The target is a light-independent protochlorophyllide reductase subunit B-like C-terminal domain-containing protein from Alicyclobacillaceae, or possibly one domain of it: MNYTDQSKQLLDELLSPIPFFARPMAKKMIEKQIFAEAQQAGHETVTEEDVLRGYIIAGAKKEADRDRIKKFLTEKGYDLSKYEDLLA

The starting design is a minibinder of 93 residues: EQPVIDLVRSLVEDGDYQDVARALIAFFRYAKRFARRHGFGTLERESASSLAELQALTAAGRLSKAVMRRFFRRFRREYLFVYRARARIRAAQ

In silico complex, binder last:
């Protein structure tokens, strides 16, 4: 359950647009998926990719949510080509 | 405003009831304080009722999908009021 400095910073950045009243629940749901991704990948330490995958999977269950997340991540400068299976 | 409403809708549909209730309670508490601070009597009464009712249901262990959806609808109305009121307050400064 350890983050690198970079993956923790990424998680904090991804949580920042979430309103204060929803942030604890959103963090809990996102972290659950992040740890699942890290475990599946055999990672001892959570990577930035684990964070991005967990965030997208947890948050992009509906088409409208996917478009919002895609726009948000694109505005932040992330390359989403390797996440097309999660964002389609 | 719509992105926040869509996020909360997703939480209501997919989230654990206790966690969703906690998030909505936090909002209703904020809306009540905001309404009192700025003299929005109707919002204060509505948010106080939403807060008290949801807290009681949570304490009684009586959360259900129907309850979550009912309080989501109250959340949406009260959130839009707060959003618009905050915009008017900023414009007056």
């Amino acid at each position: 359950m350890n983050y690198t400095d970079q993956s923790k910073q990424l998680l904090d950045e991804l949580l920042s647009p979430i309103p204060f009243f929803a942030r604890p629940m959103a963090k809990k749901m996102i972290e659950k998926q992040i740890f699942a991704e890290a475990q599946q990948a055999g990672h001892e330490t959570v990577t930035e990719e684990d964070v991005l995958r967990g965030y997208i999977i947890a948050g992009a269950k509906k088409e409208a949510d996917r478009d919002r997340i895609k726009k948000f991540l694109t505005e932040k400068g992330y390359d989403l080509s390797k996440y097309e299976d999660l964002l389609a | 405003e719509q992105p926040v409403i869509d996020l909360v809708r997703s939480l209501v549909e997919d989230g654990d009831y206790q966690d969703v209730a906690r998030a909505l309670i936090a909002f209703f508490r904020y809306a009540k304080r905001f309404a009192r601070r700025h003299g929005f009597g109707t919002l204060e009464r509505e948010s106080a009722s939403s807060l008290a009712e949801l807290q009681a249901l949570t304490a009684a262990g009586r959360l259900s999908k129907a309850v979550m959806r009912r309080f989501f609808r109250r959340f949406r109305r009260e959130y839009l009021f707060v959003y618009r009121a905050r915009a008017r307050i900023r414009a007056a400064q």

All structures and effects on binding described here come from calculation, not from experiment.

The site is a largely hydrophobic stretch of the target, where the loop residue Pro19 leads into the helical residues Phe20, Phe21, Met25, Lys28 and Met29. From helix 1 of the starting binder, Val4 rests on target Pro19, Leu7 on Ile18, Val8 on Phe21, and Leu11 on both methionines. From helix 2, Asp19 and Val20 meet target Met25, Asp19 also forms a salt bridge with Lys28, and Tyr30 lies against Phe20. Binder Ala26 and Phe27, also in helix 2, join Phe75 of helix 4 around target Phe21.

## Step 1: Ala23Asn

With Ala23Asn in helix 2, the binder is predicted to bind far more weakly than the start. The alanine only grazes target Phe21 and Ala22, and the variant cannot be placed reliably on the target. A larger, polar amide may be hard to accommodate beside this nonpolar surface.

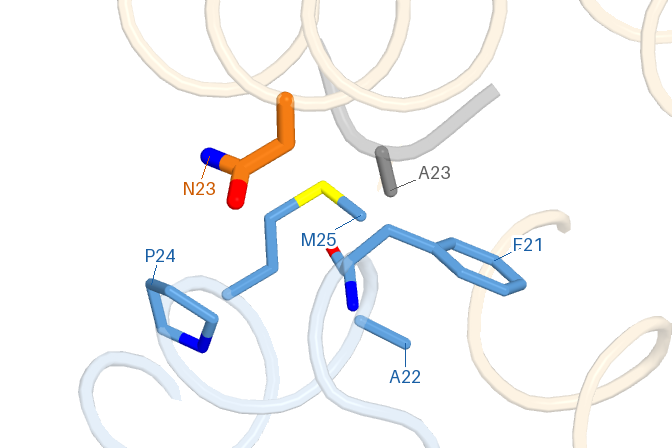
Ala23Asn with the old side chain in gray, the new one in orange, and target Phe21, Ala22, Pro24 and Met25 in blue. Each close-up shows one of several predicted models, with close polar atoms joined by dashes; the text goes by what most predictions agree on, which may be fewer bonds.

## Step 2: Leu7Asn and Phe27Gly

Leu7Asn in helix 1 and Phe27Gly in helix 2 together score below the start. They remove the hydrophobic side chains that meet target Ile18 and Phe21, respectively, and the binder's position becomes uncertain. Lost nonpolar packing is a likely cause, but the cost cannot be divided between the two mutations.

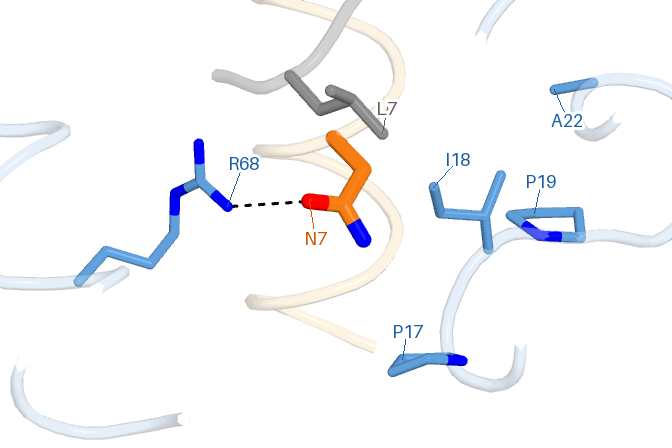
Leu7Asn, shown with target Pro17, Ile18, Pro19, Ala22 and Arg68.

## Step 3: Asp16Glu

The loop mutation Asp16Glu is predicted to be beneficial, and the variant becomes the running best. Aspartate only brushes target Met25, and glutamate, one methylene longer, has no lasting partner, so local contacts do not explain the gain.

The binder does shift, however. Its Val4 gains target Phe21, Leu7 moves from Ile18 to Met29, and Ala23 settles on Met25, while binder Leu11 leaves Met29 and Asp19 leaves Met25. The benefit may lie in this rearrangement.

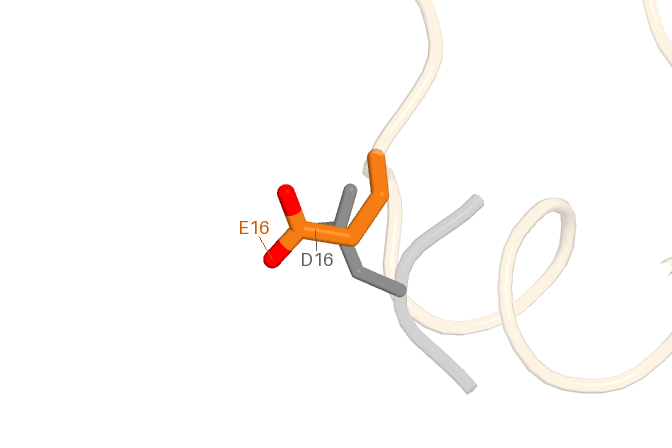
Asp16Glu, with no target residue near enough to be drawn.

## Step 4: Ala23Glu

Ala23Glu underperforms the running best in silico by a wide margin. Where alanine touches target Met25, glutamate reaches Met25, Lys28 and Met29 and forms a salt bridge with the lysine, but the binder now sits in a different orientation. The longer side chain probably does not fit the previous arrangement, and added contacts need not make up for that.

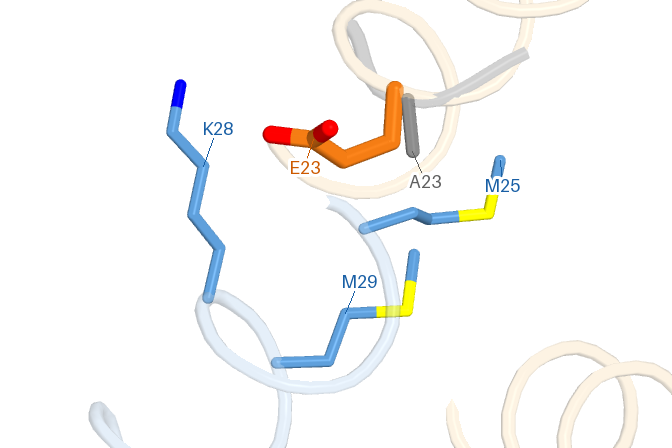
Ala23Glu with target Met25, Lys28 and Met29, the old binder superimposed on the new pose.

## Step 5: Ala23Phe

At the same position, Ala23Phe scores far below the running best. The ring lies against target Met25 and Met29, normally good partners for an aromatic group, yet the binder again docks differently. Since an amide, an acid and a hydrophobic ring all fare badly here, size is a likelier problem than polarity.

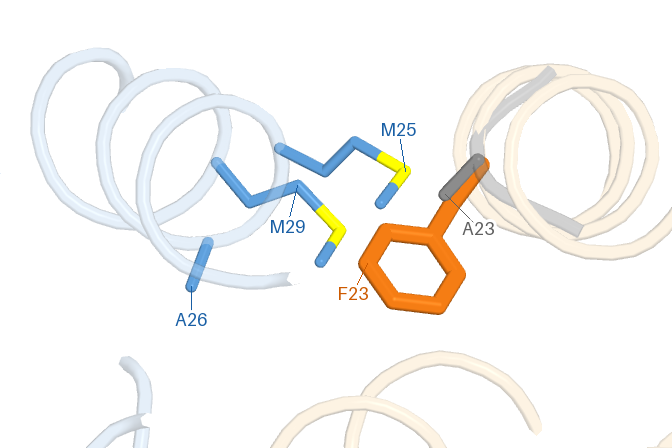
Ala23Phe with target Met25, Ala26 and Met29, the old binder overlaid on the new pose.

## Step 6: Val4Leu

Val4Leu, early in helix 1, is predicted to be strongly deleterious. Valine sits against target Pro19 and Phe21, whereas leucine only skims Ala22 in a shifted complex. Both are hydrophobic, so the difference probably lies in shape: leucine is longer and branches farther from the backbone.

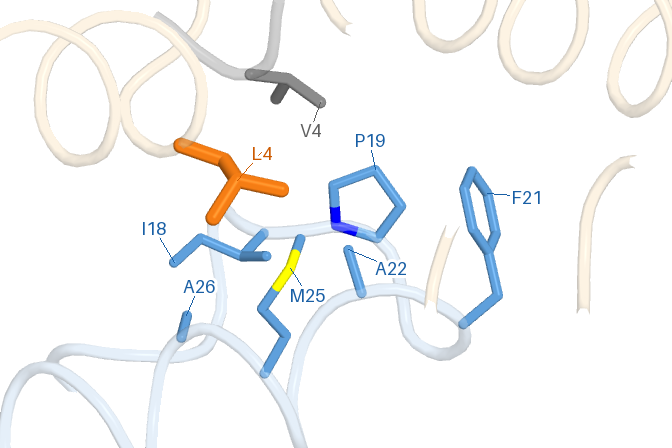
Val4Leu among target Ile18, Pro19, Phe21, Ala22, Met25 and Ala26.

## Step 7: Phe27Asn

The Phe27Asn variant is predicted to bind much more weakly than the running best. Binder Phe27 lies against target Phe21, and with asparagine in its place no dependable model of the complex emerges. A short polar group is presumably a poor substitute for a broad nonpolar face next to the target's ring.

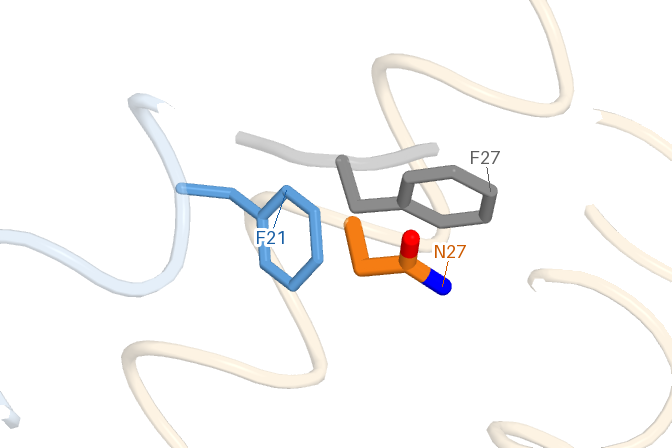
Phe27Asn beside target Phe21.

## Step 8: Val20Tyr

Val20Tyr in helix 2 scores far below the running best. Valine now makes only glancing contact with target Met25, and the tyrosine variant has no well-defined placement. A lightly engaged position does not necessarily have spare room, and the bulky ring may crowd either the target or the binder itself.

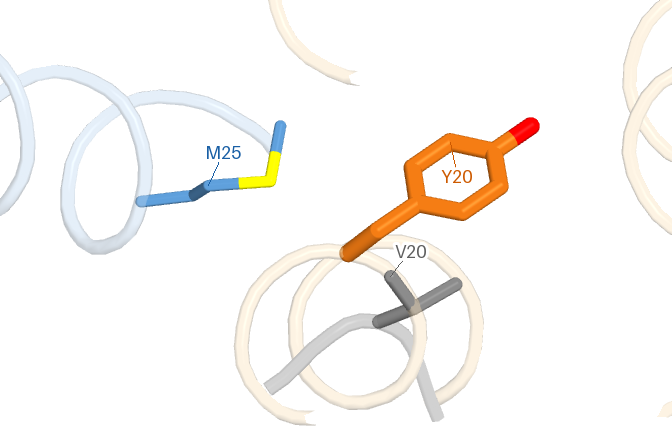
Val20Tyr next to target Met25.

## Step 9: Leu7Asp

In silico, Leu7Asp underperforms badly. In the running best, this helix 1 leucine covers target Ala26 and Met29, while the variant's binding geometry is unresolved. Those nonpolar side chains offer a carboxylate nothing to replace the water it would shed, which plausibly accounts for the loss.

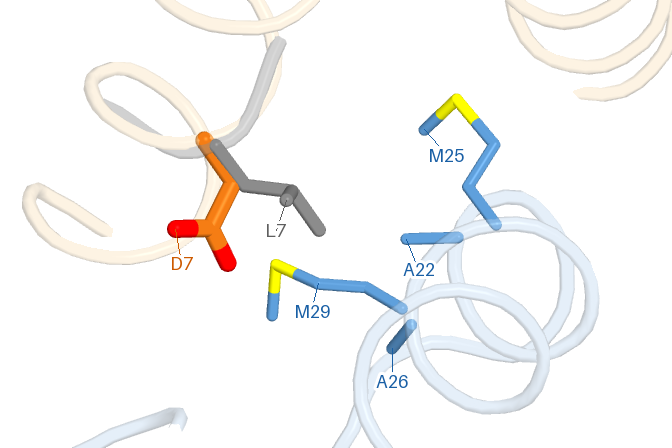
Leu7Asp with target Ala22, Met25, Ala26 and Met29, the variant superimposed on the earlier design's pose.

## Step 10: Leu11Phe

With Leu11Phe in helix 1, the binder is predicted to bind more tightly, and the mutation joins Asp16Glu in the running best. Leucine contacts target Met25, whereas phenylalanine spans Met25 and Met29. Flexible, sulfur-containing methionines generally fit well against aromatic rings. Salt bridges also appear from binder Asp6 to target Lys62 and from binder Glu16 to target Lys28, so part of the benefit may be indirect.

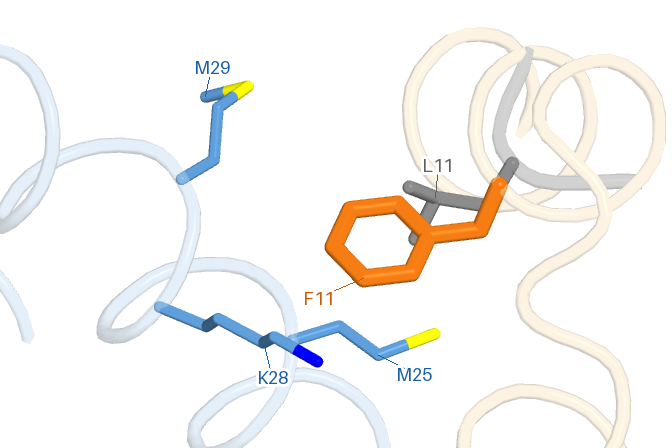
Leu11Phe alongside target Met25, Lys28 and Met29.

## Step 11: Phe75Trp

Phe75Trp in helix 4 scores below the new running best. Tryptophan keeps the phenylalanine's contact with target Phe21, but binder Ala26 loses its own. The larger indole may disturb the close fit of the other side chains around that ring.

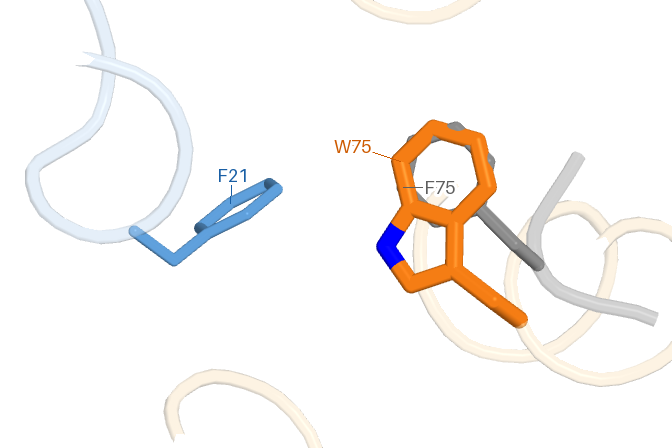
Phe75Trp with target Phe21.

## Step 12: Phe27Met and Phe75Asp

Combining Phe27Met with Phe75Asp is predicted to be deleterious. Both original rings touch target Phe21. Methionine retains that contact and adds target Phe20, while aspartate hardly reaches Phe21. The binder shifts, its Val4 and Ala26 lose Phe21, and its Pro3 parts from target Arg68. A looser enclosure of Phe21 is a reasonable explanation, though neither mutation can be blamed alone.

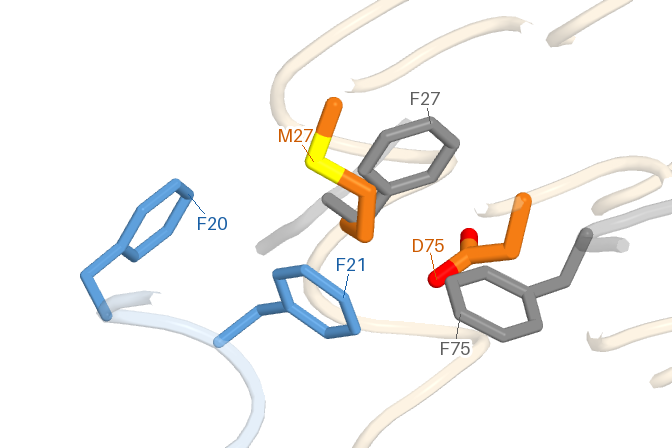
Phe27Met and Phe75Asp near target Phe20 and Phe21.

## Step 13: Glu16Gly and Phe75Val

Glu16Gly paired with Phe75Val scores far below the running best. Glycine gives up the loop's salt bridge to target Lys28, while valine still touches Phe21. As the binder shifts, its Leu7 trades target Met25 for Ile18, Phe11 gains Ala26, and Val20 gains Met25. Binder Val4 loses target Phe21, and the bridge from Asp6 to target Lys62 breaks. Lost charge pairing, a more flexible loop and a smaller side chain at position 75 could each contribute.

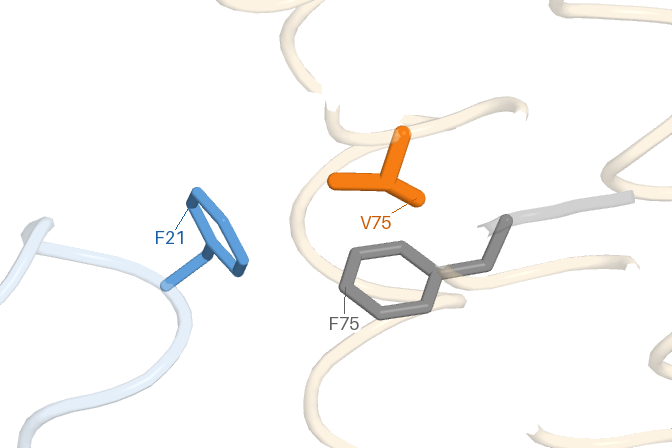
Phe75Val beside target Phe21.

## Step 14: Pro3Trp

Pro3Trp in helix 1 is predicted to be roughly neutral and is not carried forward. Proline touches target Arg68, and tryptophan adds Ile18, Ala26 and Met29. The contacts do not explain why this broader footprint brings no clear gain.

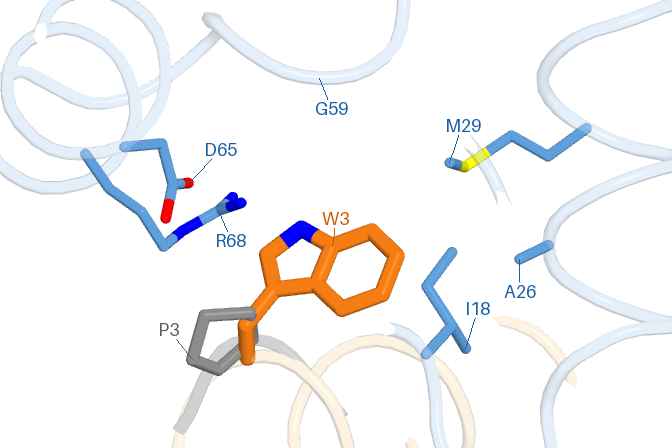
Pro3Trp with target Ile18, Ala26, Met29, Gly59, Asp65 and Arg68.

## Step 15: Glu1Pro and Val4Thr

The variant with Glu1Pro and Val4Thr outperforms the running best in silico, and both mutations are kept. Position 1, at the binder's N-terminus, has no persistent target contact before or after. Threonine at position 4 keeps target Phe21 but lets go of Pro19. It preserves valine's compact, branched shape while adding a hydroxyl, which may be why it is tolerated where leucine is not. The contacts give no clear reason for the gain, and either mutation could be responsible.

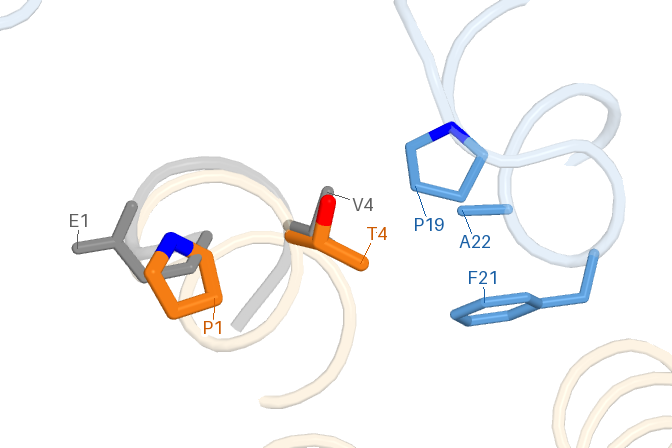
Val4Thr and Glu1Pro, shown with target Pro19, Phe21 and Ala22.

## Step 16: Phe27His

Phe27His gives a binder that is predicted to bind more weakly than the running best. Histidine still meets target Phe21, but the complex shifts. Binder Thr4 gains target Pro19, Phe11 gains Ala22, and Leu7 leaves Ala26 and Met29 for Ile18, while Asp6 loses its salt bridge to target Lys62. A smaller, more polar ring seems to keep the local contact without holding helix 1 in the same place on the target.

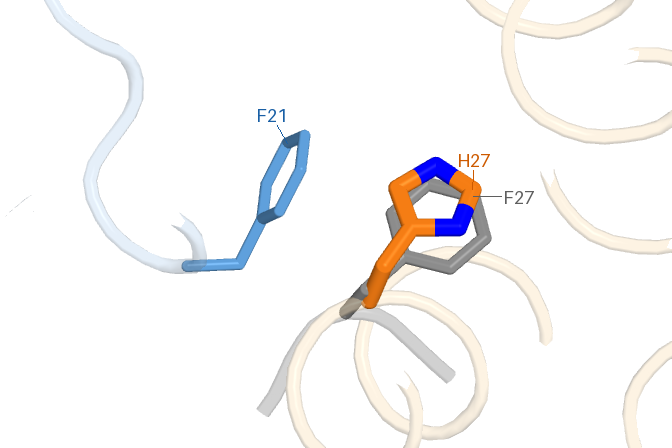
Phe27His next to target Phe21.

## Step 17: Thr4Ile and Ala23Tyr

Together, Thr4Ile and Ala23Tyr score far below the running best. The original residues touch target Phe21 and Met25, respectively, and the variant cannot be positioned with any certainty. The result fits the earlier losses from larger side chains at both positions, although this step does not separate their effects.

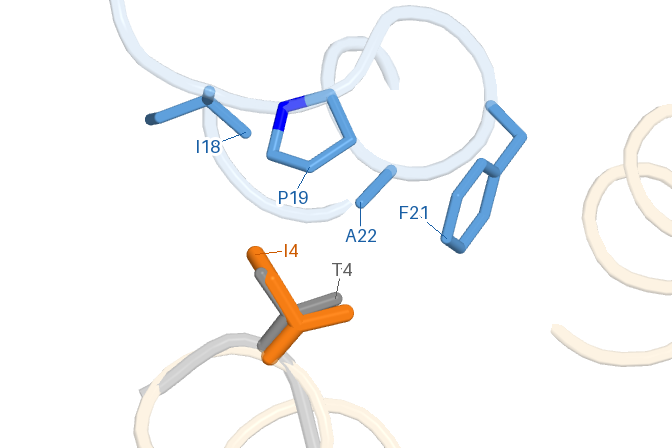
Thr4Ile with target Ile18, Pro19, Phe21 and Ala22, the variant overlaid on the earlier design's pose.

## The final design

The best design overall comes from step 15. It carries Glu1Pro, Val4Thr, Leu11Phe and Asp16Glu, has a confidently modelled interface, and is predicted to bind far more tightly than the start.

Its sequence is: PQPTIDLVRSFVEDGEYQDVARALIAFFRYAKRFARRHGFGTLERESASSLAELQALTAAGRLSKAVMRRFFRRFRREYLFVYRARARIRAAQ

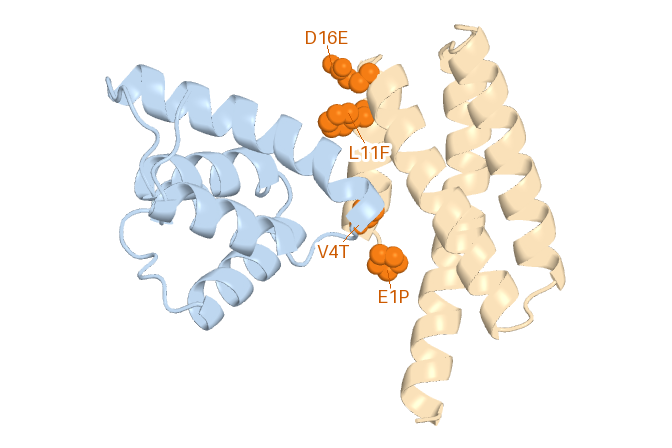
The whole final complex, with the target in pale blue, the binder in pale orange, and side chains that differ from the start as orange spheres.

## What this target wants from a binder

The predictions favor a close, mostly nonpolar enclosure of target Phe21, formed by binder Thr4, Ala26, Phe27, Phe75 and Tyr79, with Tyr30 covering the neighbouring Phe20. Phenylalanine is the preferred residue among those tried at both 27 and 75. Position 4 does best with a compact side chain such as threonine or valine.

Over target Met25 and Met29, they favor a hydrophobic leucine at binder position 7, an aromatic ring at 11 and a small alanine at 23. Around this core, the best model pairs binder Asp6 with target Lys62, and binder Glu16 and Asp19 with target Lys28. Binder Pro3 rests on target Arg68, where a larger side chain offers no evident advantage.

The predictions disfavor extra bulk at binder positions 4, 20, 23 and 75, a negative charge at 7, and polar replacements at 27. Extra contacts are not enough to recommend a mutation, so each is best judged by what happens to the whole modelled interface.